# Side-chain preferences of an antibody Fv against a DUF1878 family protein

A glycine, its backbone exposed where a helix gives way to a loop, marks the site examined on this DUF1878 family protein from Bacillaceae. All structures and outcomes described here were computed, and remain plausible but untested predictions.

Target sequence: MTNYDIGEKIKMLEYHQKLLLKMVKETNLKFDFLIVEKSLSQKETGDILALCEKLSIDMKKQKAEGFVHFHPLFHEFQAGLQPKLEAREVIEACVEQGLFLPLMLEMKKYC

Starting Fv: VH: EVTLKESGPALVKPTQTLTLTCTFSGFSFSILLELVGWIRQPPGKALEWLANIYLNDKKYYNPSLKNRLTISKDTSKNQVVLTMTNMDPVDTATYYCARGLTSSKVVWGQGTMVTVSS VL: DIQMTQSPSSLSASVGDRVTITCLASEDISDALAWYQQKPGKAPKLLIYAADKLASGVPSRFSGSGSGTDYTLTISSLQPEDFATYYCQQQYDNTYTFGGGTKVEIK

Modelled complex:
Amino acid sequence: MTNYDIGEKIKMLEYHQKLLLKMVKETNLKFDFLIVEKSLSQKETGDILALCEKLSIDMKKQKAEGFVHFHPLFHEFQAGLQPKLEAREVIEACVEQGLFLPLMLEMKKYC
Amino acid sequence: EVTLKESGPALVKPTQTLTLTCTFSGFSFSILLELVGWIRQPPGKALEWLANIYLNDKKYYNPSLKNRLTISKDTSKNQVVLTMTNMDPVDTATYYCARGLTSSKVVWGQGTMVTVSS
Amino acid sequence: DIQMTQSPSSLSASVGDRVTITCLASEDISDALAWYQQKPGKAPKLLIYAADKLASGVPSRFSGSGSGTDYTLTISSLQPEDFATYYCQQQYDNTYTFGGGTKVEIK
Repeated sequence: MTNYDIGEKIKMLEYHQKLLLKMVKETNLKFDFLIVEKSLSQKETGDILALCEKLSIDMKKQKAEGFVHFHPLFHEFQAGLQPKLEAREVIEACVEQGLFLPLMLEMKKYC
Repeated sequence: EVTLKESGPALVKPTQTLTLTCTFSGFSFSILLELVGWIRQPPGKALEWLANIYLNDKKYYNPSLKNRLTISKDTSKNQVVLTMTNMDPVDTATYYCARGLTSSKVVWGQGTMVTVSS
Repeated sequence: DIQMTQSPSSLSASVGDRVTITCLASEDISDALAWYQQKPGKAPKLLIYAADKLASGVPSRFSGSGSGTDYTLTISSLQPEDFATYYCQQQYDNTYTFGGGTKVEIK
């Protein structure tokens, strides 16, 4: 397979991806859709999931200690996202897909 | 579209262990995060949540039943398995599995009736 | 454990009536609440998620409201097909507690 053939194959795959996104635009898998739409890698996606897991644990601990306000966690969430992502869109996508629901509903209060 | 089907015995004797399998089929999988839960409903009574399992293998159980429940998954078979030990006639119920239990578009199986009697 | 107290346990209403069902959580659940409809012999059907968001394909006569510990499902104009039992479910902690249900009967 030549470099030209690889380039044409990639163009074809990008075209098919565009068509598939159009076909599934009304999905409730909004987080998965966001990953594809923003072209996040598997590693970048894993970093977001690890961040959300850490923050969920931290929030549970803080609630057990009597905390009722979580602006520092929201700041950490916002700062931990890749630059191409906005906190609001990630929160909305997670809520619709049912991911990290306690965390995301608390973080929604700070948008 | 994802569909779910519960399978297992319709009749179980008291003290026996119940094993239920939820099998999903379809093309619309979340490759990142899947939440599958089990819920039961005794005849004429309210829904009761039993257990959840996440794709990352985190597991949560109804505290009143946790010593009797085990949930596991086999992603290669698209299956989630619930085991409930020491069955009693009060455990007679329709058992449901549900995918995406906390999502905006949860998918429920049709349910399977399990009767516990001698 | 978060307990969900649903009221009333049953009600009768006429077609066109406004129906209100309430759920009271034993602690703040921060809008982590779903409403389900269940008809006899069928699996539950999601109506409302995240306290006030309408699930896909659900008629606009259904709405959810409330915050903190107090949540309400409203049917603005009851239809014959709304004969069912309704359940709330908290999704805030890892016990996912259902309310006791409200049976809605059409006069």

Binder residues are labelled HC (heavy chain) or LC (light chain) and numbered sequentially along each chain; unlabelled residues belong to the target. Initially, CDR-H3 lay along E96, Q97 and the glycine, G98, while the light chain reached K63, P102 and E106. Each mutant was built from and compared with the incumbent, the best design up to that point.

## 1. HC S104H

Judged against the starting design, HC S104H conferred greatly diminished predicted binding. This CDR-H3 serine had rested against E96, hydrogen-bonding to its backbone through both main chain and hydroxyl. The mutant could not be placed reliably, suggesting that an imidazole ring could not reproduce so close a fit.

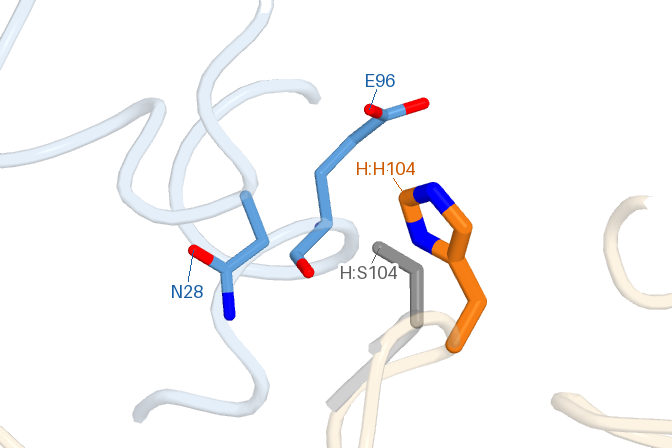
HC S104H near N28 and E96, with the old side chain gray, the new one orange and target residues blue. In every panel, a dashed line is a polar contact in that particular model; the text goes by what most predictions agree on, which may be fewer bonds.

## 2. LC S30H

Once LC S30H was made, the modelled interaction was severely undermined. The serine, in CDR-L1, had hydrogen-bonded to E106, whereas histidine yielded no dependable complex. The position probably suited a short, neutral hydrogen-bonding group, and serine was retained.

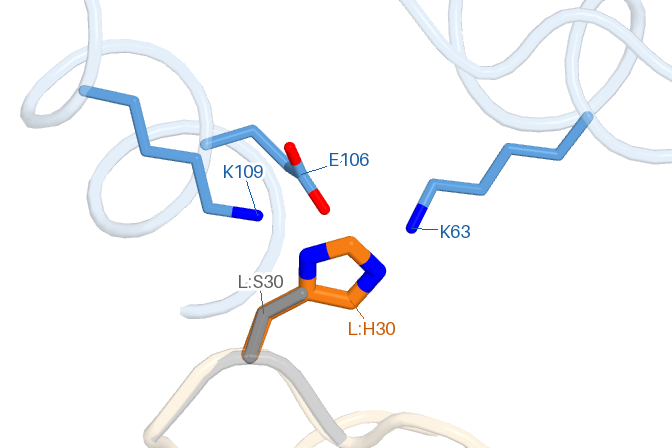
LC S30H overlaid on the earlier pose, beside K63, E106 and K109.

## 3. LC Y49R

Against the target, the LC Y49R mutant was predicted to perform better than the incumbent. The framework tyrosine had only grazed E96, but arginine hydrogen-bonded to the backbone of V95. Its long, flexible side chain plausibly brought a donor to a carbonyl near the helix end.

Elsewhere, HC S104 gained a hydrogen bond to the E96 side chain, LC D28 a salt bridge with K63, and LC A50 contact with L105. LC Q91 drew away from L101, and LC Y92 lost its hydrogen bond to K63. This mutant became the incumbent.

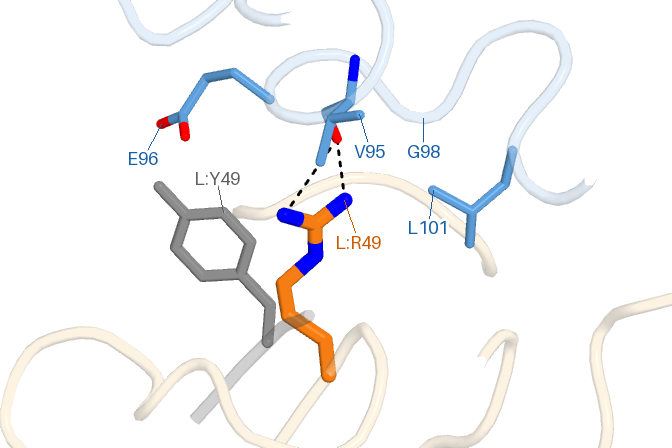
LC Y49R with V95, E96, G98 and L101.

## 4. HC T102D, HC S103Y and LC Q91W

With HC T102D, HC S103Y and LC Q91W, the complex was expected to be far less stable. HC T102 had hydrogen-bonded to the G98 backbone and HC S103 had lain against Q97, while LC Q91 skimmed L101 and P102. No convincing arrangement emerged. Added charge or bulk may have disturbed CDR-H3, although the effects were not separable.

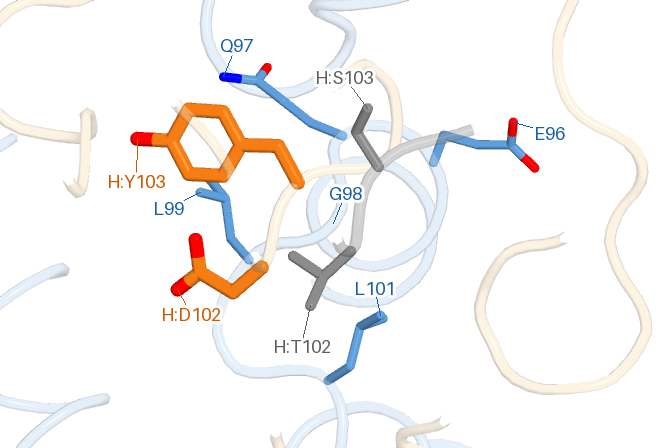
HC T102D and HC S103Y beside E96, Q97, G98 and L99.

## 5. HC S30A, HC L32S and LC Y96W

Compared with the incumbent, HC S30A, HC L32S and LC Y96W produced looser predicted binding. CDR-H1 gave up the packing of HC L32 against F31 and the marginal contacts of HC S30 with L29 and D32. Neither residue at LC 96 engaged the target consistently. LC S30 and LC Y92 also lost packing against E106 and K60, respectively, so the cost may have been spread across the interface.

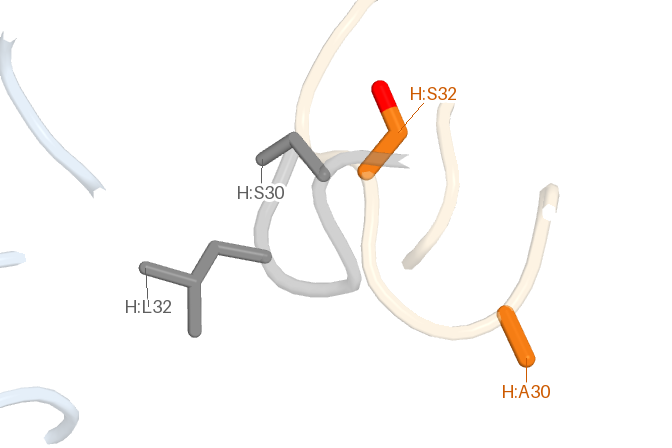
HC S30A and HC L32S, with the old binder overlaid on the new pose and no target residue near enough to draw.

## 6. HC S30N, LC D28E and LC S30H

Relative to the incumbent, HC S30N, LC D28E and LC S30H conferred much weaker predicted binding. HC S30 had been peripheral, but LC D28 had paired with K63, and LC S30 had hydrogen-bonded to both K63 and E106. The mutant had no reliable placement. The histidine, already damaging alone, may have sufficed to explain this.

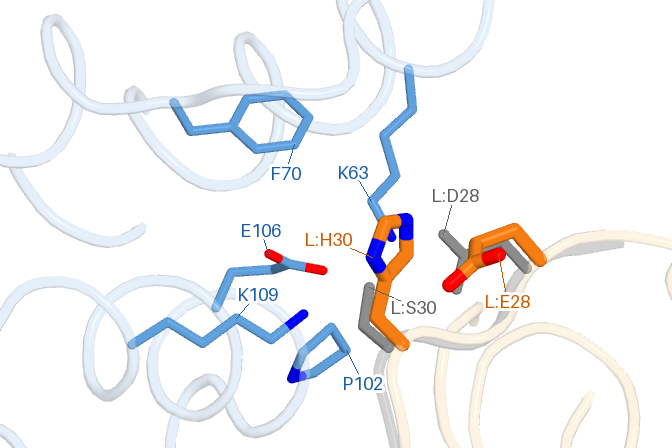
LC D28E and LC S30H overlaid on the earlier pose, near K63, P102 and E106.

## 7. HC L33Y, LC S30L and LC Q91W

Once HC L33Y, LC S30L and LC Q91W were introduced, the computed interaction was greatly weakened. The binder shifted, and HC 33 left L99 and F100 for L29. Leucine at LC 30 touched L105 and E106 without the serine's hydrogen bonds, while the tryptophan lay against V95 and L101.

The heavy chain gained contacts with M23 and N28, but HC T102 released G98 and HC K58 lost its salt bridge with E53. The new packing apparently could not repay the loss of these polar anchors.

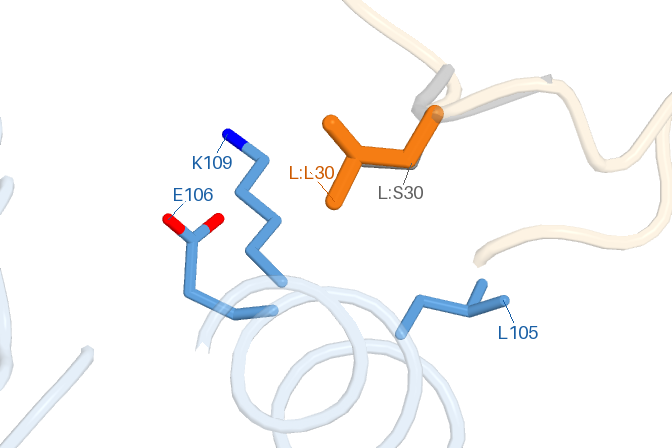
LC S30L near L105, E106 and K109, with the old binder overlaid on the new pose.

## 8. HC T102F

The HC T102F mutant performed far worse than the incumbent in the predictions. Threonine had nestled against G98 and hydrogen-bonded to its backbone; phenylalanine gave no credible complex. A glycine permits close approach to the main chain, which a large ring lacking a hydroxyl was probably unable to exploit.

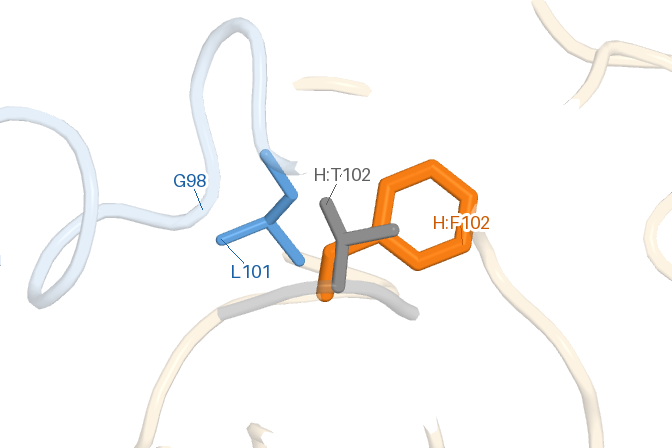
HC T102F beside G98 and L101.

## 9. LC D31N, LC R49G and LC A50Y

On acquiring LC D31N, LC R49G and LC A50Y, the binder was expected to form a much less stable complex. LC R49 had bonded to V95, LC A50 had rested on L105, and LC D31 had just brushed that leucine. The mutant's position was unresolved. Glycine removed the side-chain donor, and tyrosine may have crowded L105.

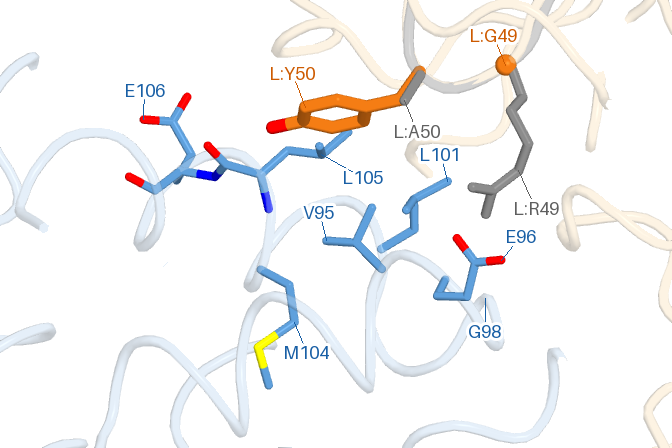
LC R49G and LC A50Y overlaid on the earlier pose, near V95, L101 and L105.

## 10. HC S104R, HC K105S and LC R49T

HC S104R, HC K105S and LC R49T produced far looser modelled binding than the incumbent. The original residues had engaged E96, N28 and V95, respectively, and no trustworthy arrangement replaced those contacts. Altering neighbouring backbone anchors together was a likely cause.

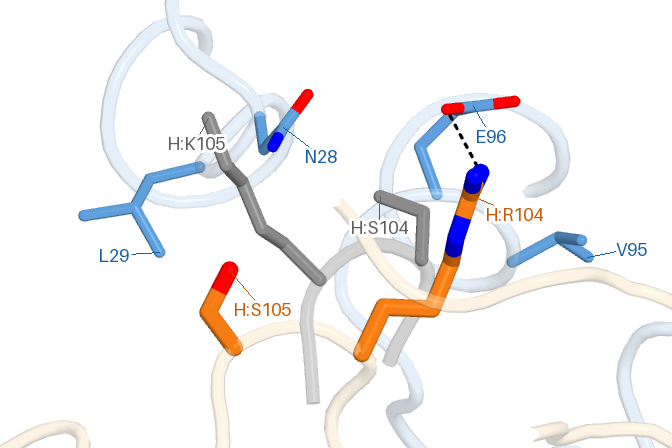
HC S104R and HC K105S with N28, L29, V95 and E96.

## 11. HC L33G, HC Y54Q and LC D31E

Judged against the incumbent, HC L33G, HC Y54Q and LC D31E conferred improved predicted binding. Where LC D31 had only brushed L105, the longer glutamate formed a salt bridge with K109, although it also approached the like-charged E106. Glycine at HC 33 surrendered most of the contact with L99 and all of that with F100, while HC 54, in CDR-H2, had no persistent partner before or after. The salt bridge offered a plausible but unisolated explanation. All three substitutions were carried forward.

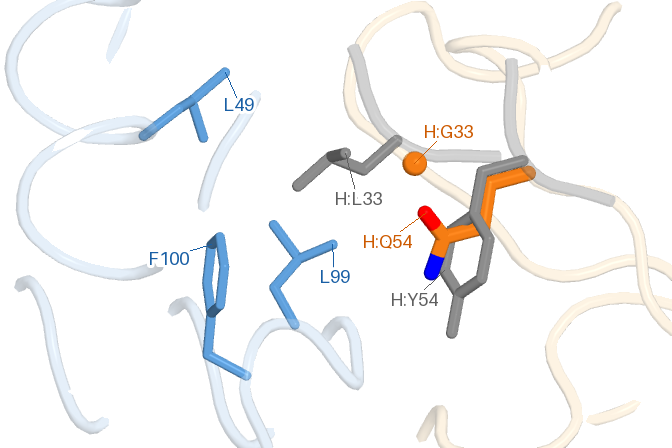
HC L33G and HC Y54Q with the target's L49, L99 and F100.

## 12. HC S104G, LC D28L and LC R49Y

Once HC S104G, LC D28L and LC R49Y were made, the predicted interaction was badly undermined. They removed the hydroxyl that bonded to E96, the carboxylate paired with K63 and the guanidinium that reached V95. No dependable complex was obtained, perhaps because these polar losses accumulated.

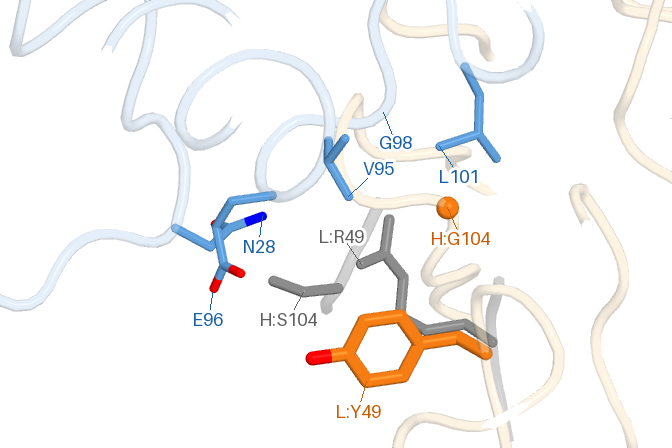
HC S104G and LC R49Y overlaid on the earlier pose, near V95, E96 and G98.

## 13. HC G33S, LC D28R and LC S30D

The mutant carrying HC G33S, LC D28R and LC S30D was predicted to perform far worse than the incumbent. HC S33 gained a hydrogen bond to D32, and LC D30 took over the K63 salt bridge while LC R28 found no steady partner. However, the hydrogen bond from LC 30 to E106 disappeared, LC E31 parted from K109, and HC L32 left F31. An acid so near E106 may have displaced CDR-L1.

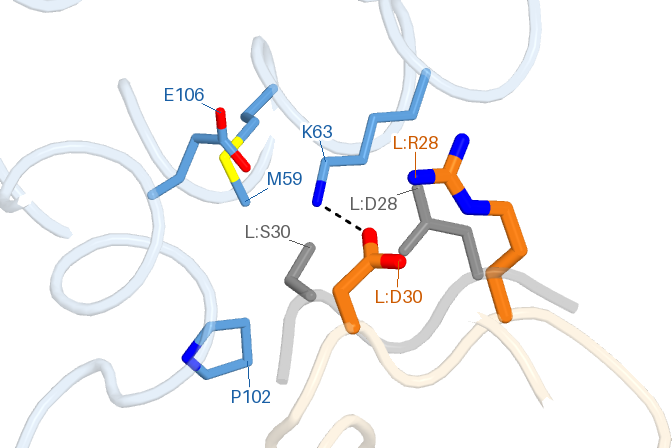
LC D28R and LC S30D with M59, K63, P102 and E106.

## 14. HC L32S

With HC L32S alone, the complex was expected to be about as stable as before. Leucine had packed against F31, D32 and T45, whereas serine hydrogen-bonded to D32, apparently an even exchange. This suggested that the substitution did not by itself explain mutant 5, although the backgrounds differed. The incumbent kept its leucine.

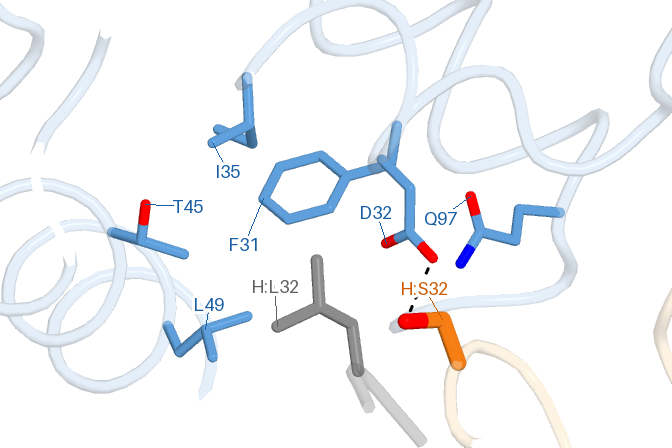
HC L32S among F31, D32, I35 and T45.

## 15. HC G33A, HC K105Q and LC R49E

Compared with the incumbent, HC G33A, HC K105Q and LC R49E produced much looser computed binding. HC G33 had scarcely met L99, while HC K105 had leaned on N28 and LC R49 had bonded to V95. The mutant could not be positioned with confidence. Glutamate cannot replace arginine as a donor and might also have been repelled by E96.

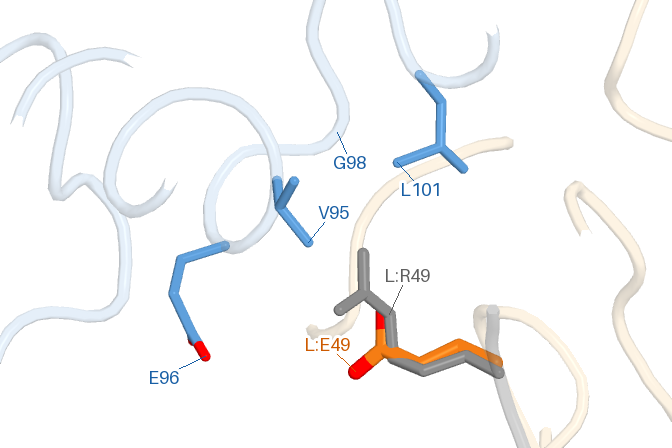
LC R49E near V95, E96, G98 and L101.

## 16. HC L32V, LC D28G and LC R49Y

Judged against the incumbent, HC L32V, LC D28G and LC R49Y conferred sharply diminished predicted binding. Valine kept F31 but traded D32 and T45 for the target's L49 and L99. Glycine forfeited the K63 salt bridge, and tyrosine bonded to and lay against E96 instead of reaching V95. LC A50 also left L105. New contacts from LC A32 to L101 and LC Y92 to K63 seemingly did not compensate.

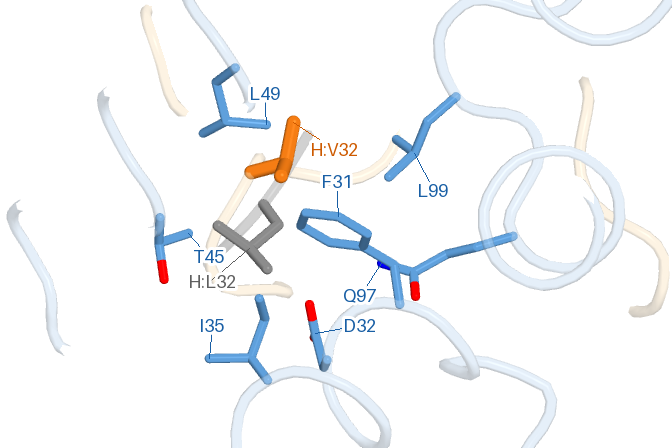
HC L32V with the target's F31, D32, T45, L49 and L99.

## 17. HC I31L, HC S103A and LC K53I

Once HC I31L, HC S103A and LC K53I were made, the modelled interaction was strengthened. HC 31 still only grazed D32, and alanine at HC 103 preserved the packing against Q97. Isoleucine at LC 53, in CDR-L2, made no lasting contact but removed a positive charge near K108. Relief of that repulsion was a reasonable, though unisolated, explanation. All three substitutions were kept.

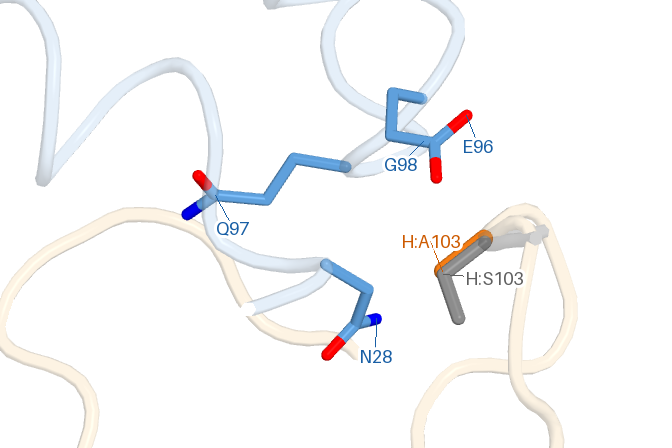
HC S103A beside N28, E96, Q97 and G98.

## The resulting design and the target's preferences

Mutant 17 was the best design overall and was predicted to bind far better than the start. It carried HC I31L, L33G, Y54Q and S103A, together with LC D31E, Y49R and K53I.

Final Fv: VH: EVTLKESGPALVKPTQTLTLTCTFSGFSFSLLGELVGWIRQPPGKALEWLANIQLNDKKYYNPSLKNRLTISKDTSKNQVVLTMTNMDPVDTATYYCARGLTASKVVWGQGTMVTVSS VL: DIQMTQSPSSLSASVGDRVTITCLASEDISEALAWYQQKPGKAPKLLIRAADILASGVPSRFSGSGSGTDYTLTISSLQPEDFATYYCQQQYDNTYTFGGGTKVEIK

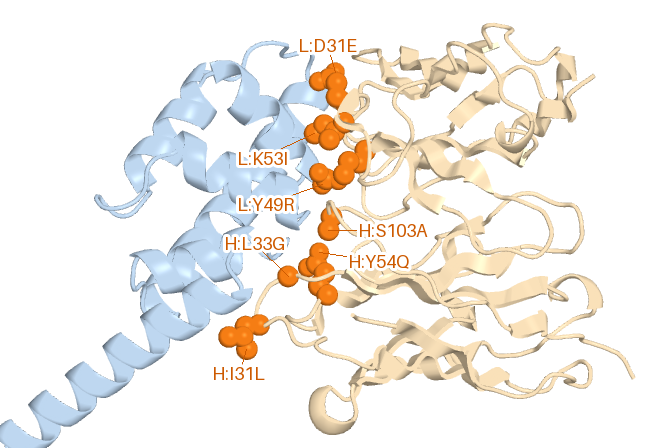
The final complex, with the target pale blue, the binder pale orange and side chains differing from the start as orange spheres.

The predictions favored hydrogen bonds to the target backbone from V95 to G98, supplied by small hydroxyl residues at HC 102 and HC 104 and by arginine at LC 49. They also favored serine at LC 30, between K63 and E106. Single substitutions supported each of these choices.

Less direct evidence favored aspartate at LC 28 for K63, glutamate at LC 31 for K109, small residues at HC 103 and LC 50, and a neutral residue at LC 53. HC K58, HC K105 and LC Y92 supplied further contacts, while HC 32 accepted either leucine or serine. The predictions disfavored bulky replacements at HC 102, HC 104 and LC 30, and every combination that removed LC R49 or LC D28, even where new contacts appeared elsewhere.